The target is a barstar (barnase inhibitor) domain-containing protein from Mycobacteriaceae: MKTYEIDGSAVASKADFFTEIGRAVNGEGGYFGSNLDALADCLRGGFGTPDDGKFRFVITSYKHVKDAVGEDVWSALLTIFTTEGVDLWLRS

The starting binder is a nanobody, numbered sequentially along its chain: EVQLVESGGGLVQPGRSLTLSCAASGFTSSIDVMGWYRQAPGKQRELVAAIYKGVPSYADSVKGRFTISRDNAKNSIYLQMNSLRPEDTALYYCAARTDTSSGTYWGQGTQVTVSS

Every structure and binding outcome described here is computed rather than measured.

Would the Val33Phe+Ala59Asn design be a stronger or a weaker candidate for binding the target? Stronger, the prediction suggests, and it becomes the working design. In CDR1, Phe33 rests against target Tyr31 as valine did, now offering an aromatic ring. In CDR2, Asn59 trades alanine's contact with target Phe47 for hydrogen bonds to the backbone of target Gly45 and Gly46. Binder Ala50 loses its contact with target Tyr31. Either mutation could account for the gain.

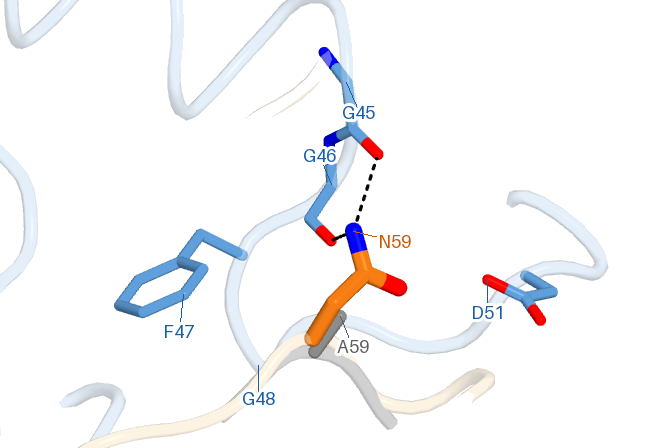
Ala59Asn beside target Gly45, Gly46 and Phe47, with the old side chain gray, the new one orange and target residues blue. In every panel, a dashed line is a polar contact in that particular model; only those that persist from model to model count as bonds in the text.

Would ordering Ser57His+Thr100Pro+Ser101Gly give me a better binder than I have now? No, a far worse one is predicted, with no reliable placement on the target. In the working design, Ser57 of CDR2 nestles against target Asn26 and Phe47 and hydrogen-bonds to the backbone of target Tyr31, while Thr100 and Ser101 of CDR3 make no lasting contact. Histidine may crowd the serine's site, but the mutations cannot be separated here.

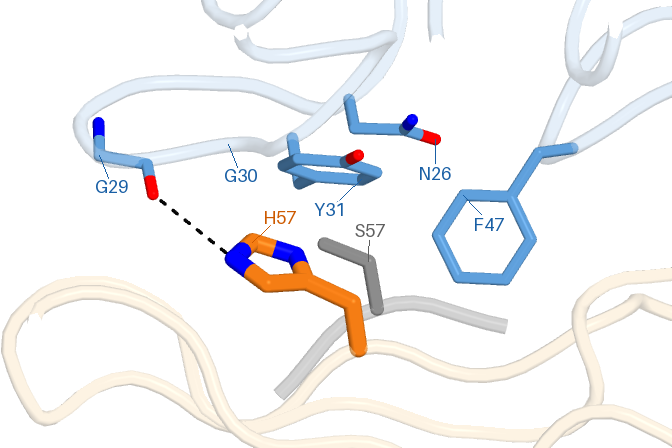
Ser57His among target Asn26, Tyr31 and Phe47.

Before I put Ala50Tyr+Ser57Phe+Asn59Gln on the order sheet, does it hurt binding? Yes, predicted binding suffers, and the nanobody docks differently. Where Ala50 only grazed target Phe47, Tyr50 lies against target Tyr31 and hydrogen-bonds to its backbone. However, Phe57 keeps only the contact with target Asn26, and Gln59 loses asparagine's bonds to the target backbone. These larger CDR2 side chains may not fit together in the original arrangement.

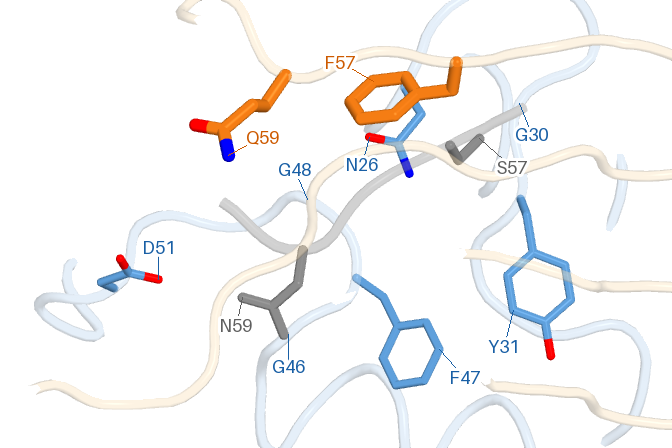
Ser57Phe+Asn59Gln near target Asn26, Tyr31, Gly46 and Phe47.

What is the verdict on Ser57Pro+Tyr58Asp+Asn59Gln: tighter, looser or the same binding? Far looser, by prediction, and no convincing complex forms. This CDR2 stretch had supplied hydrogen bonds from Ser57 and Asn59, while Tyr58 brushed target Asn26, Phe47 and Gly48. Proline removes a hydroxyl and constrains the backbone, aspartate replaces a ring with a charge, and glutamine moves an amide outward. Any of these could disturb the fit.

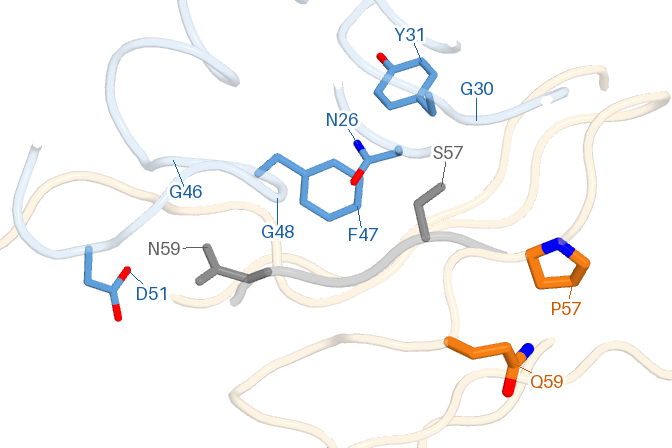
Ser57Pro+Asn59Gln laid onto the working design's pose, near target Asn26, Tyr31, Gly46 and Phe47.

Would Thr100Pro alone help or hurt the interaction? It is predicted to hurt greatly, leaving the binding position uncertain. Binder Thr100 has no stable contact with the target, so direct contacts do not explain this. Proline may restrict CDR3 to a shape that suits the present sequence poorly.

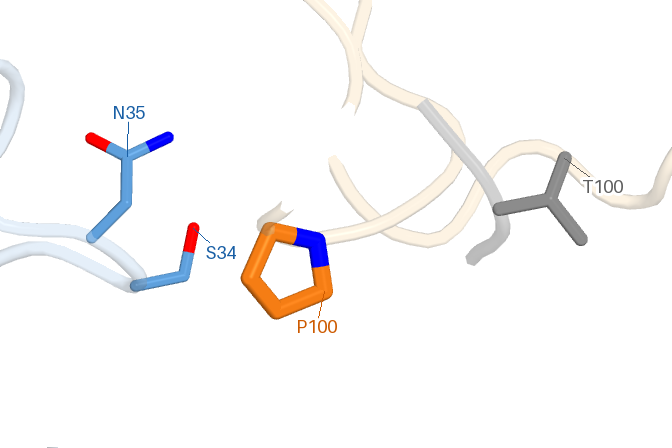
Thr100Pro laid onto the working design's pose, near target Ser34 and Asn35.

Would Asn59Ala+Ser101Gly make a stronger or a weaker candidate? Stronger, as modelled, and both mutations enter the working design. Binder position 59 returns to alanine, giving up its bonds to target Gly45 and Gly46 to sit against target Phe47 again, so those bonds appear dispensable. Neither serine nor glycine at binder position 101 holds a contact here. Glycine may let CDR3 bend more comfortably, though its contribution is not isolated.

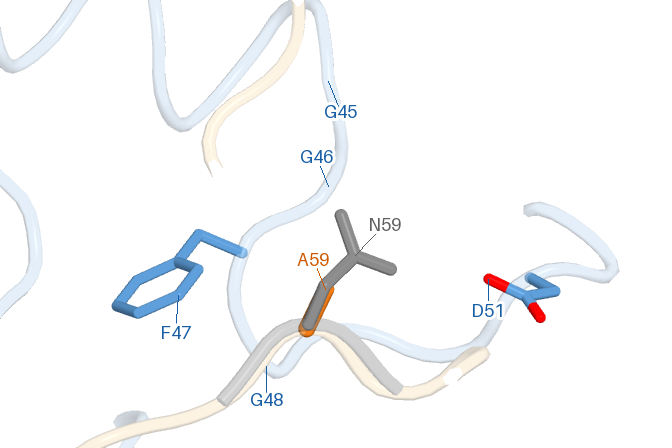
Asn59Ala beside target Gly45, Gly46 and Phe47.

Would ordering Asp32Tyr+Thr100Pro get me a better binder? No, it is expected to be much worse. In CDR1, Tyr32 just reaches target Ser34, where aspartate had no regular contact, and binder Pro100 is as unengaged as threonine was. Such a small change in contacts does not explain the loss, although the proline has already fared badly alone.

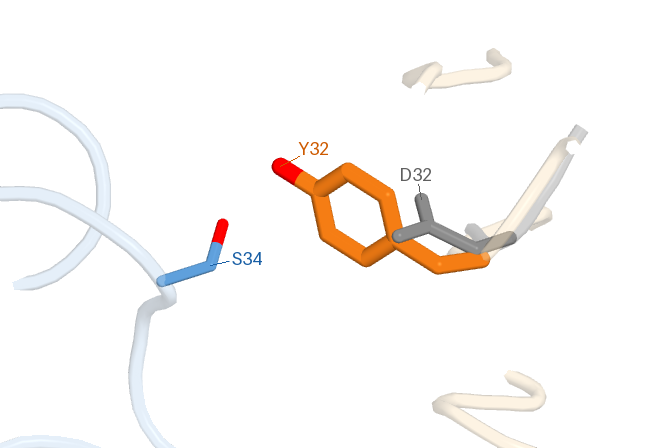
Asp32Tyr beside target Ser34.

Before I order Ser57His+Thr104Ser, does it hurt binding? Yes, modelled binding suffers severely, and the nanobody finds no dependable position. Thr104 in CDR3 has no persistent target contact at this stage, and serine keeps its hydroxyl. Suspicion falls mainly on histidine, which replaces the compact Ser57 next to target Asn26, Tyr31 and Phe47.

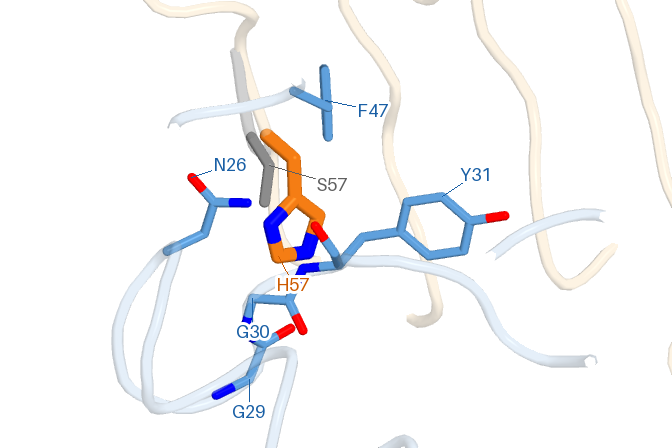
Ser57His laid onto the working design's pose, among target Asn26, Tyr31 and Phe47.

Is binding tighter, looser or the same with Ser30Gly+Asp32Asn+Ser57His? Much looser in the prediction, which yields no trustworthy complex. Neither Ser30 nor Asp32 of CDR1 holds on to the target in the working design, whereas binder Ser57 lies right against it. Histidine is again the likeliest cause, though a change in CDR1 shape could contribute.

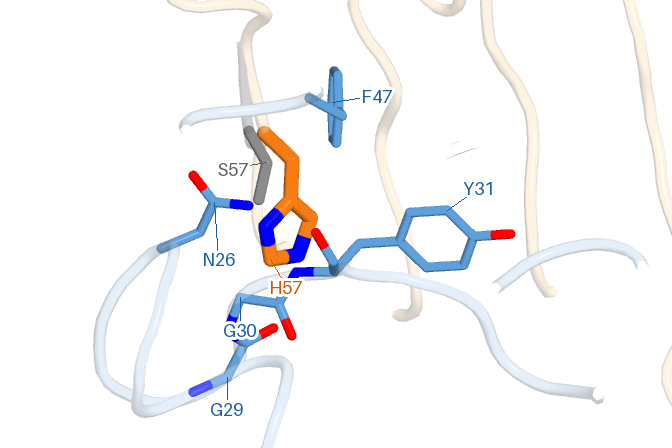
Ser57His superimposed on the working design's pose, with target Asn26, Gly29, Gly30, Tyr31 and Phe47.

Would Ala50Met+Ser102Thr help or hurt the interaction? Hurt, and the computed loss is large. Met50 reaches target Tyr31 and Phe47, where alanine only skimmed the latter, while Thr102 in CDR3 loses serine's faint contact with target Asn35. The nanobody shifts, parting its Leu47, Tyr52 and Val55 from target Tyr31, Ser34 and Gly29, respectively. Methionine may act as a wedge, gaining contact at its neighbors' expense, but it is not tested alone.

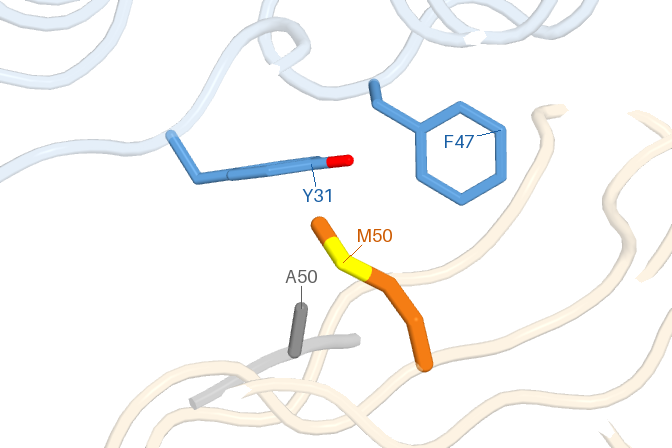
Ala50Met beside target Tyr31 and Phe47.

Would Asp32Tyr by itself be a stronger or a weaker candidate? Weaker, according to the prediction. Binder Asp32 has no firm partner on the target, and tyrosine gains only a glancing contact with target Ser34. The contacts leave the decline unexplained; perhaps the ring stays largely exposed, or the lost charge matters indirectly.

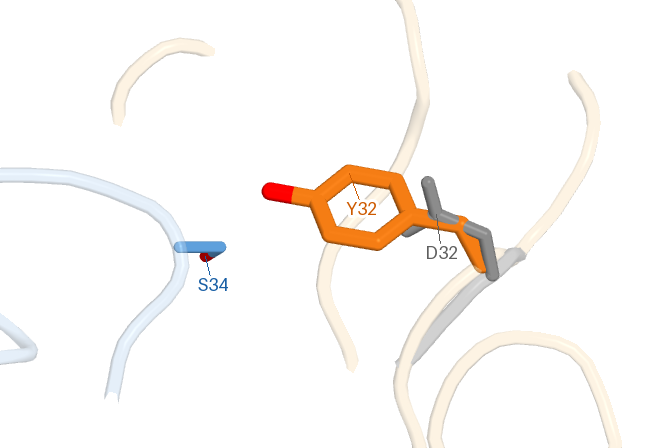
Asp32Tyr with target Ser34.

Would ordering Ser57His alone improve on the binder I have? No, it is predicted to be far worse, with no well-defined docking. This mutation is therefore enough to cause the kind of loss seen in the earlier designs containing it. Serine fits between target Asn26 and Phe47, close to the backbone of target Tyr31, and an imidazole ring probably needs more room than that site allows.

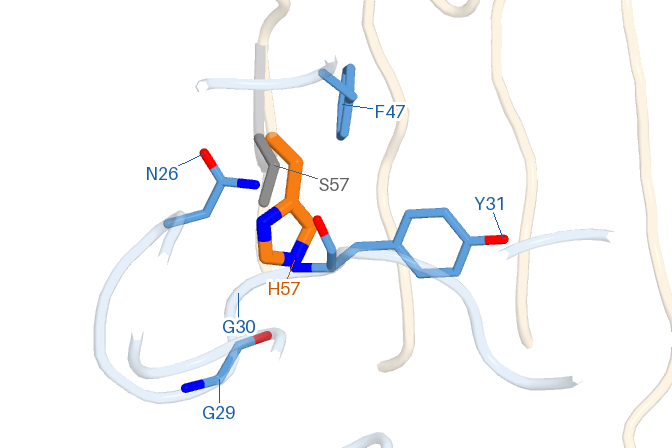
Ser57His overlaid on the working design's pose, beside target Asn26, Tyr31 and Phe47.

Before Val55Arg+Arg97Thr+Thr100Pro goes on the order sheet, does it hurt binding? No, it is predicted to help, and all three mutations join the working design. In CDR2, Arg55 keeps valine's contact with target Gly29 and adds hydrogen bonds to the backbone of target Asn26 and Glu28, a job suited to a long donor side chain. In CDR3, Thr97 gives up the bond that Arg97 made to target Tyr31 and only grazes target Ser34 and Asn35, while Pro100 gains a contact with target Ala15.

Elsewhere, framework Tyr37 and Arg45 now meet target Asp41, the arginine forming a salt bridge. Binder Ser57 loses its contact with target Asn26 and its bond to target Tyr31, suggesting that its small size matters more than that bond. Thr100Pro, harmful alone, is accommodated here, possibly because removing the bulky Arg97 lets CDR3 settle differently. No single mutation can claim the gain.

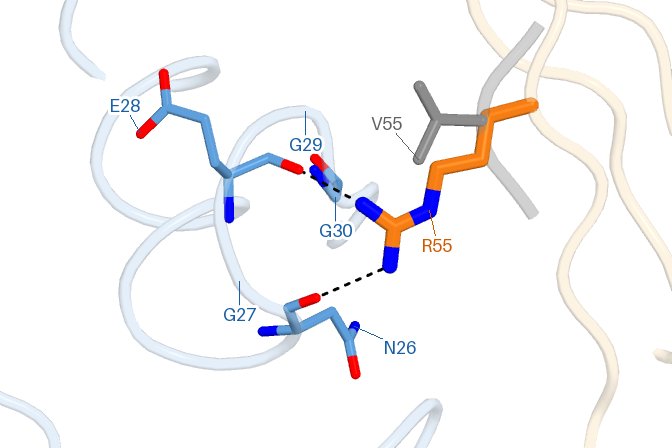
Val55Arg beside target Asn26, Glu28 and Gly29.

What is the verdict on Tyr52Val+Tyr58Val+Gly101Ser: tighter, looser or the same? Far looser, as computed, with no credible bound arrangement. In the working design, Tyr52 of CDR2 leans on target Tyr31, Tyr58 brushes target Phe47, and Gly101 now makes a backbone-to-backbone hydrogen bond with target Ser34. Valine lacks tyrosine's reach and flat face, and serine may resist the turn that glycine adopts, so several causes are plausible.

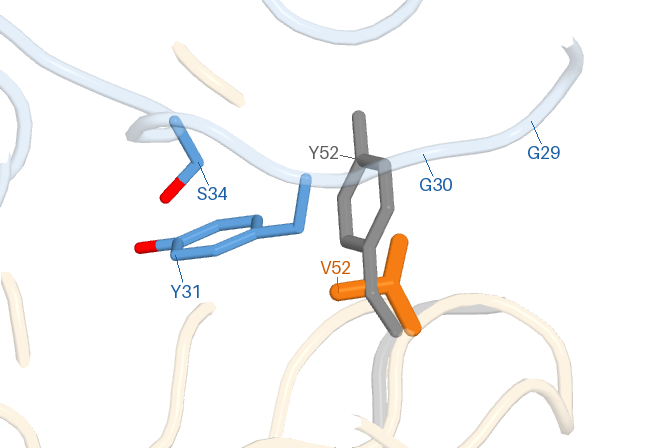
Tyr52Val near target Gly29, Gly30, Tyr31 and Ser34.

Would Gly103Pro help or hurt the interaction? It helps in the prediction and is carried into the working design. Proline at this CDR3 position touches target Asn35 as lightly as glycine did, and binder Arg55 loses its contact with target Gly29, so the contacts do not explain the improvement. Proline may stiffen the loop in a shape suited to binding.

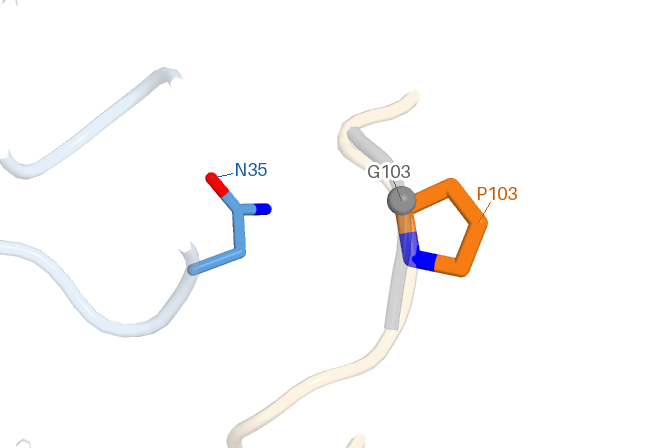
Gly103Pro beside target Asn35.

Would Phe33Trp+Tyr52Trp be a stronger or a weaker candidate? Much weaker, by prediction. Both original rings rest on target Tyr31. Trp33 instead hydrogen-bonds to target Tyr31 and Ser34 and presses on the latter, while Trp52 moves to target Phe18, Thr19 and Ser34. The shifted nanobody brings its Ser57 to target Tyr31 and its Asp60 to target Gly46, but framework Gln44 and Arg45 lose contacts around target Asp41 and Arg44. The larger rings seem to displace the binder from a better fit.

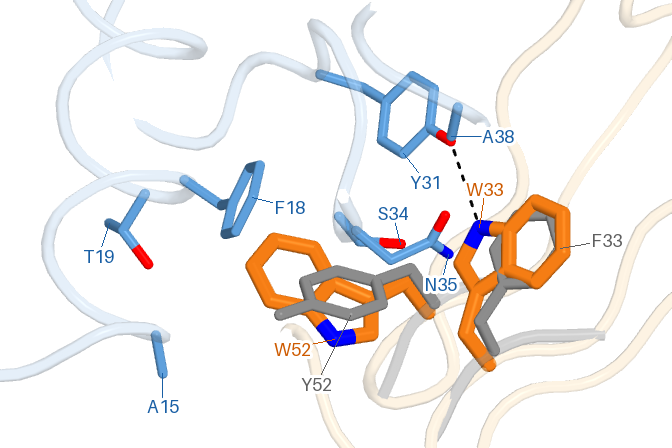
Phe33Trp+Tyr52Trp with the old binder laid onto the new pose, near target Phe18, Thr19, Tyr31 and Ser34.

Would ordering Gly101Asn+Thr104Ser give me a better binder? No, a worse one is expected. Asn101 exchanges glycine's backbone bond to target Ser34 for a hydrogen bond to target Lys14, while Ser104 preserves the bond that Thr104 now makes to target Asn35. Binder Pro100 also engages target Lys14, and Arg55 regains target Gly29, but framework Arg45 loses its packing against target Asp41 and its backbone bond to target Arg44. Losing glycine seems the likelier cause, though it is not isolated.

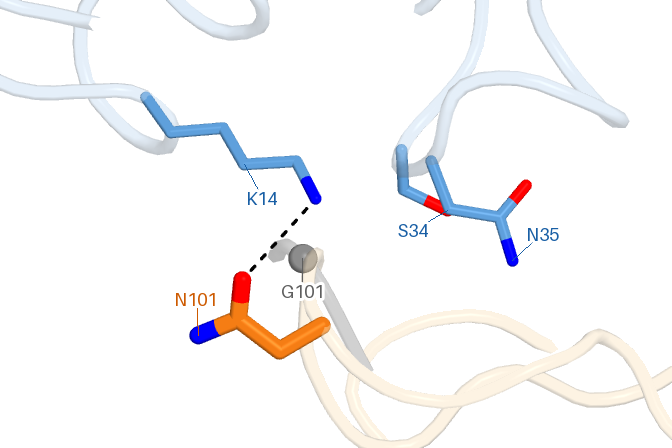
Gly101Asn near target Lys14, Ser34 and Asn35.

The best design overall carries Val33Phe+Val55Arg+Arg97Thr+Thr100Pro+Ser101Gly+Gly103Pro, has a confidently modelled interface and is predicted to bind far better than the starting nanobody: EVQLVESGGGLVQPGRSLTLSCAASGFTSSIDFMGWYRQAPGKQRELVAAIYKGRPSYADSVKGRFTISRDNAKNSIYLQMNSLRPEDTALYYCAATTDPGSPTYWGQGTQVTVSS

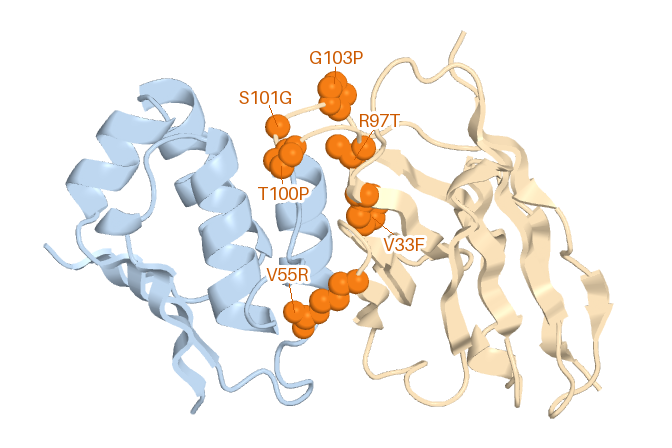
The whole final complex, with the target pale blue, the binder pale orange and side chains that differ from the start as orange spheres.

The predictions favor a binder that covers target Tyr31 and Phe47 without crowding them. Binder Phe33, Tyr52 and Leu47 give the tyrosine aromatic and aliphatic partners, while Leu47 and the small Ser57 and Ala59 lie against the phenylalanine. Around this center, they favor polar contacts: a long donor, Arg55, reaches the backbone of target Asn26 and Glu28, framework Tyr37 and Arg45 hold target Asp41, and framework Gln44 rests on target Arg44. Like charges remain close, binder Arg45 to target Arg44 and binder Asp60 to target Asp51, and relieving them is untested.

In CDR3, the predictions favor Pro100 against target Ala15, glycine at 101 bonding to the backbone of target Ser34, the Ser102 backbone and Thr104 bonding to target Asn35, and proline at 103. Pro100 fares well only in the company of Arg55 and Thr97. They disfavor histidine at binder position 57 and tyrosine at 32 and, on the less direct evidence of combined mutations, bulky residues at 50, phenylalanine or proline at 57, valine at 52, paired tryptophans at 33 and 52, and replacing Gly101.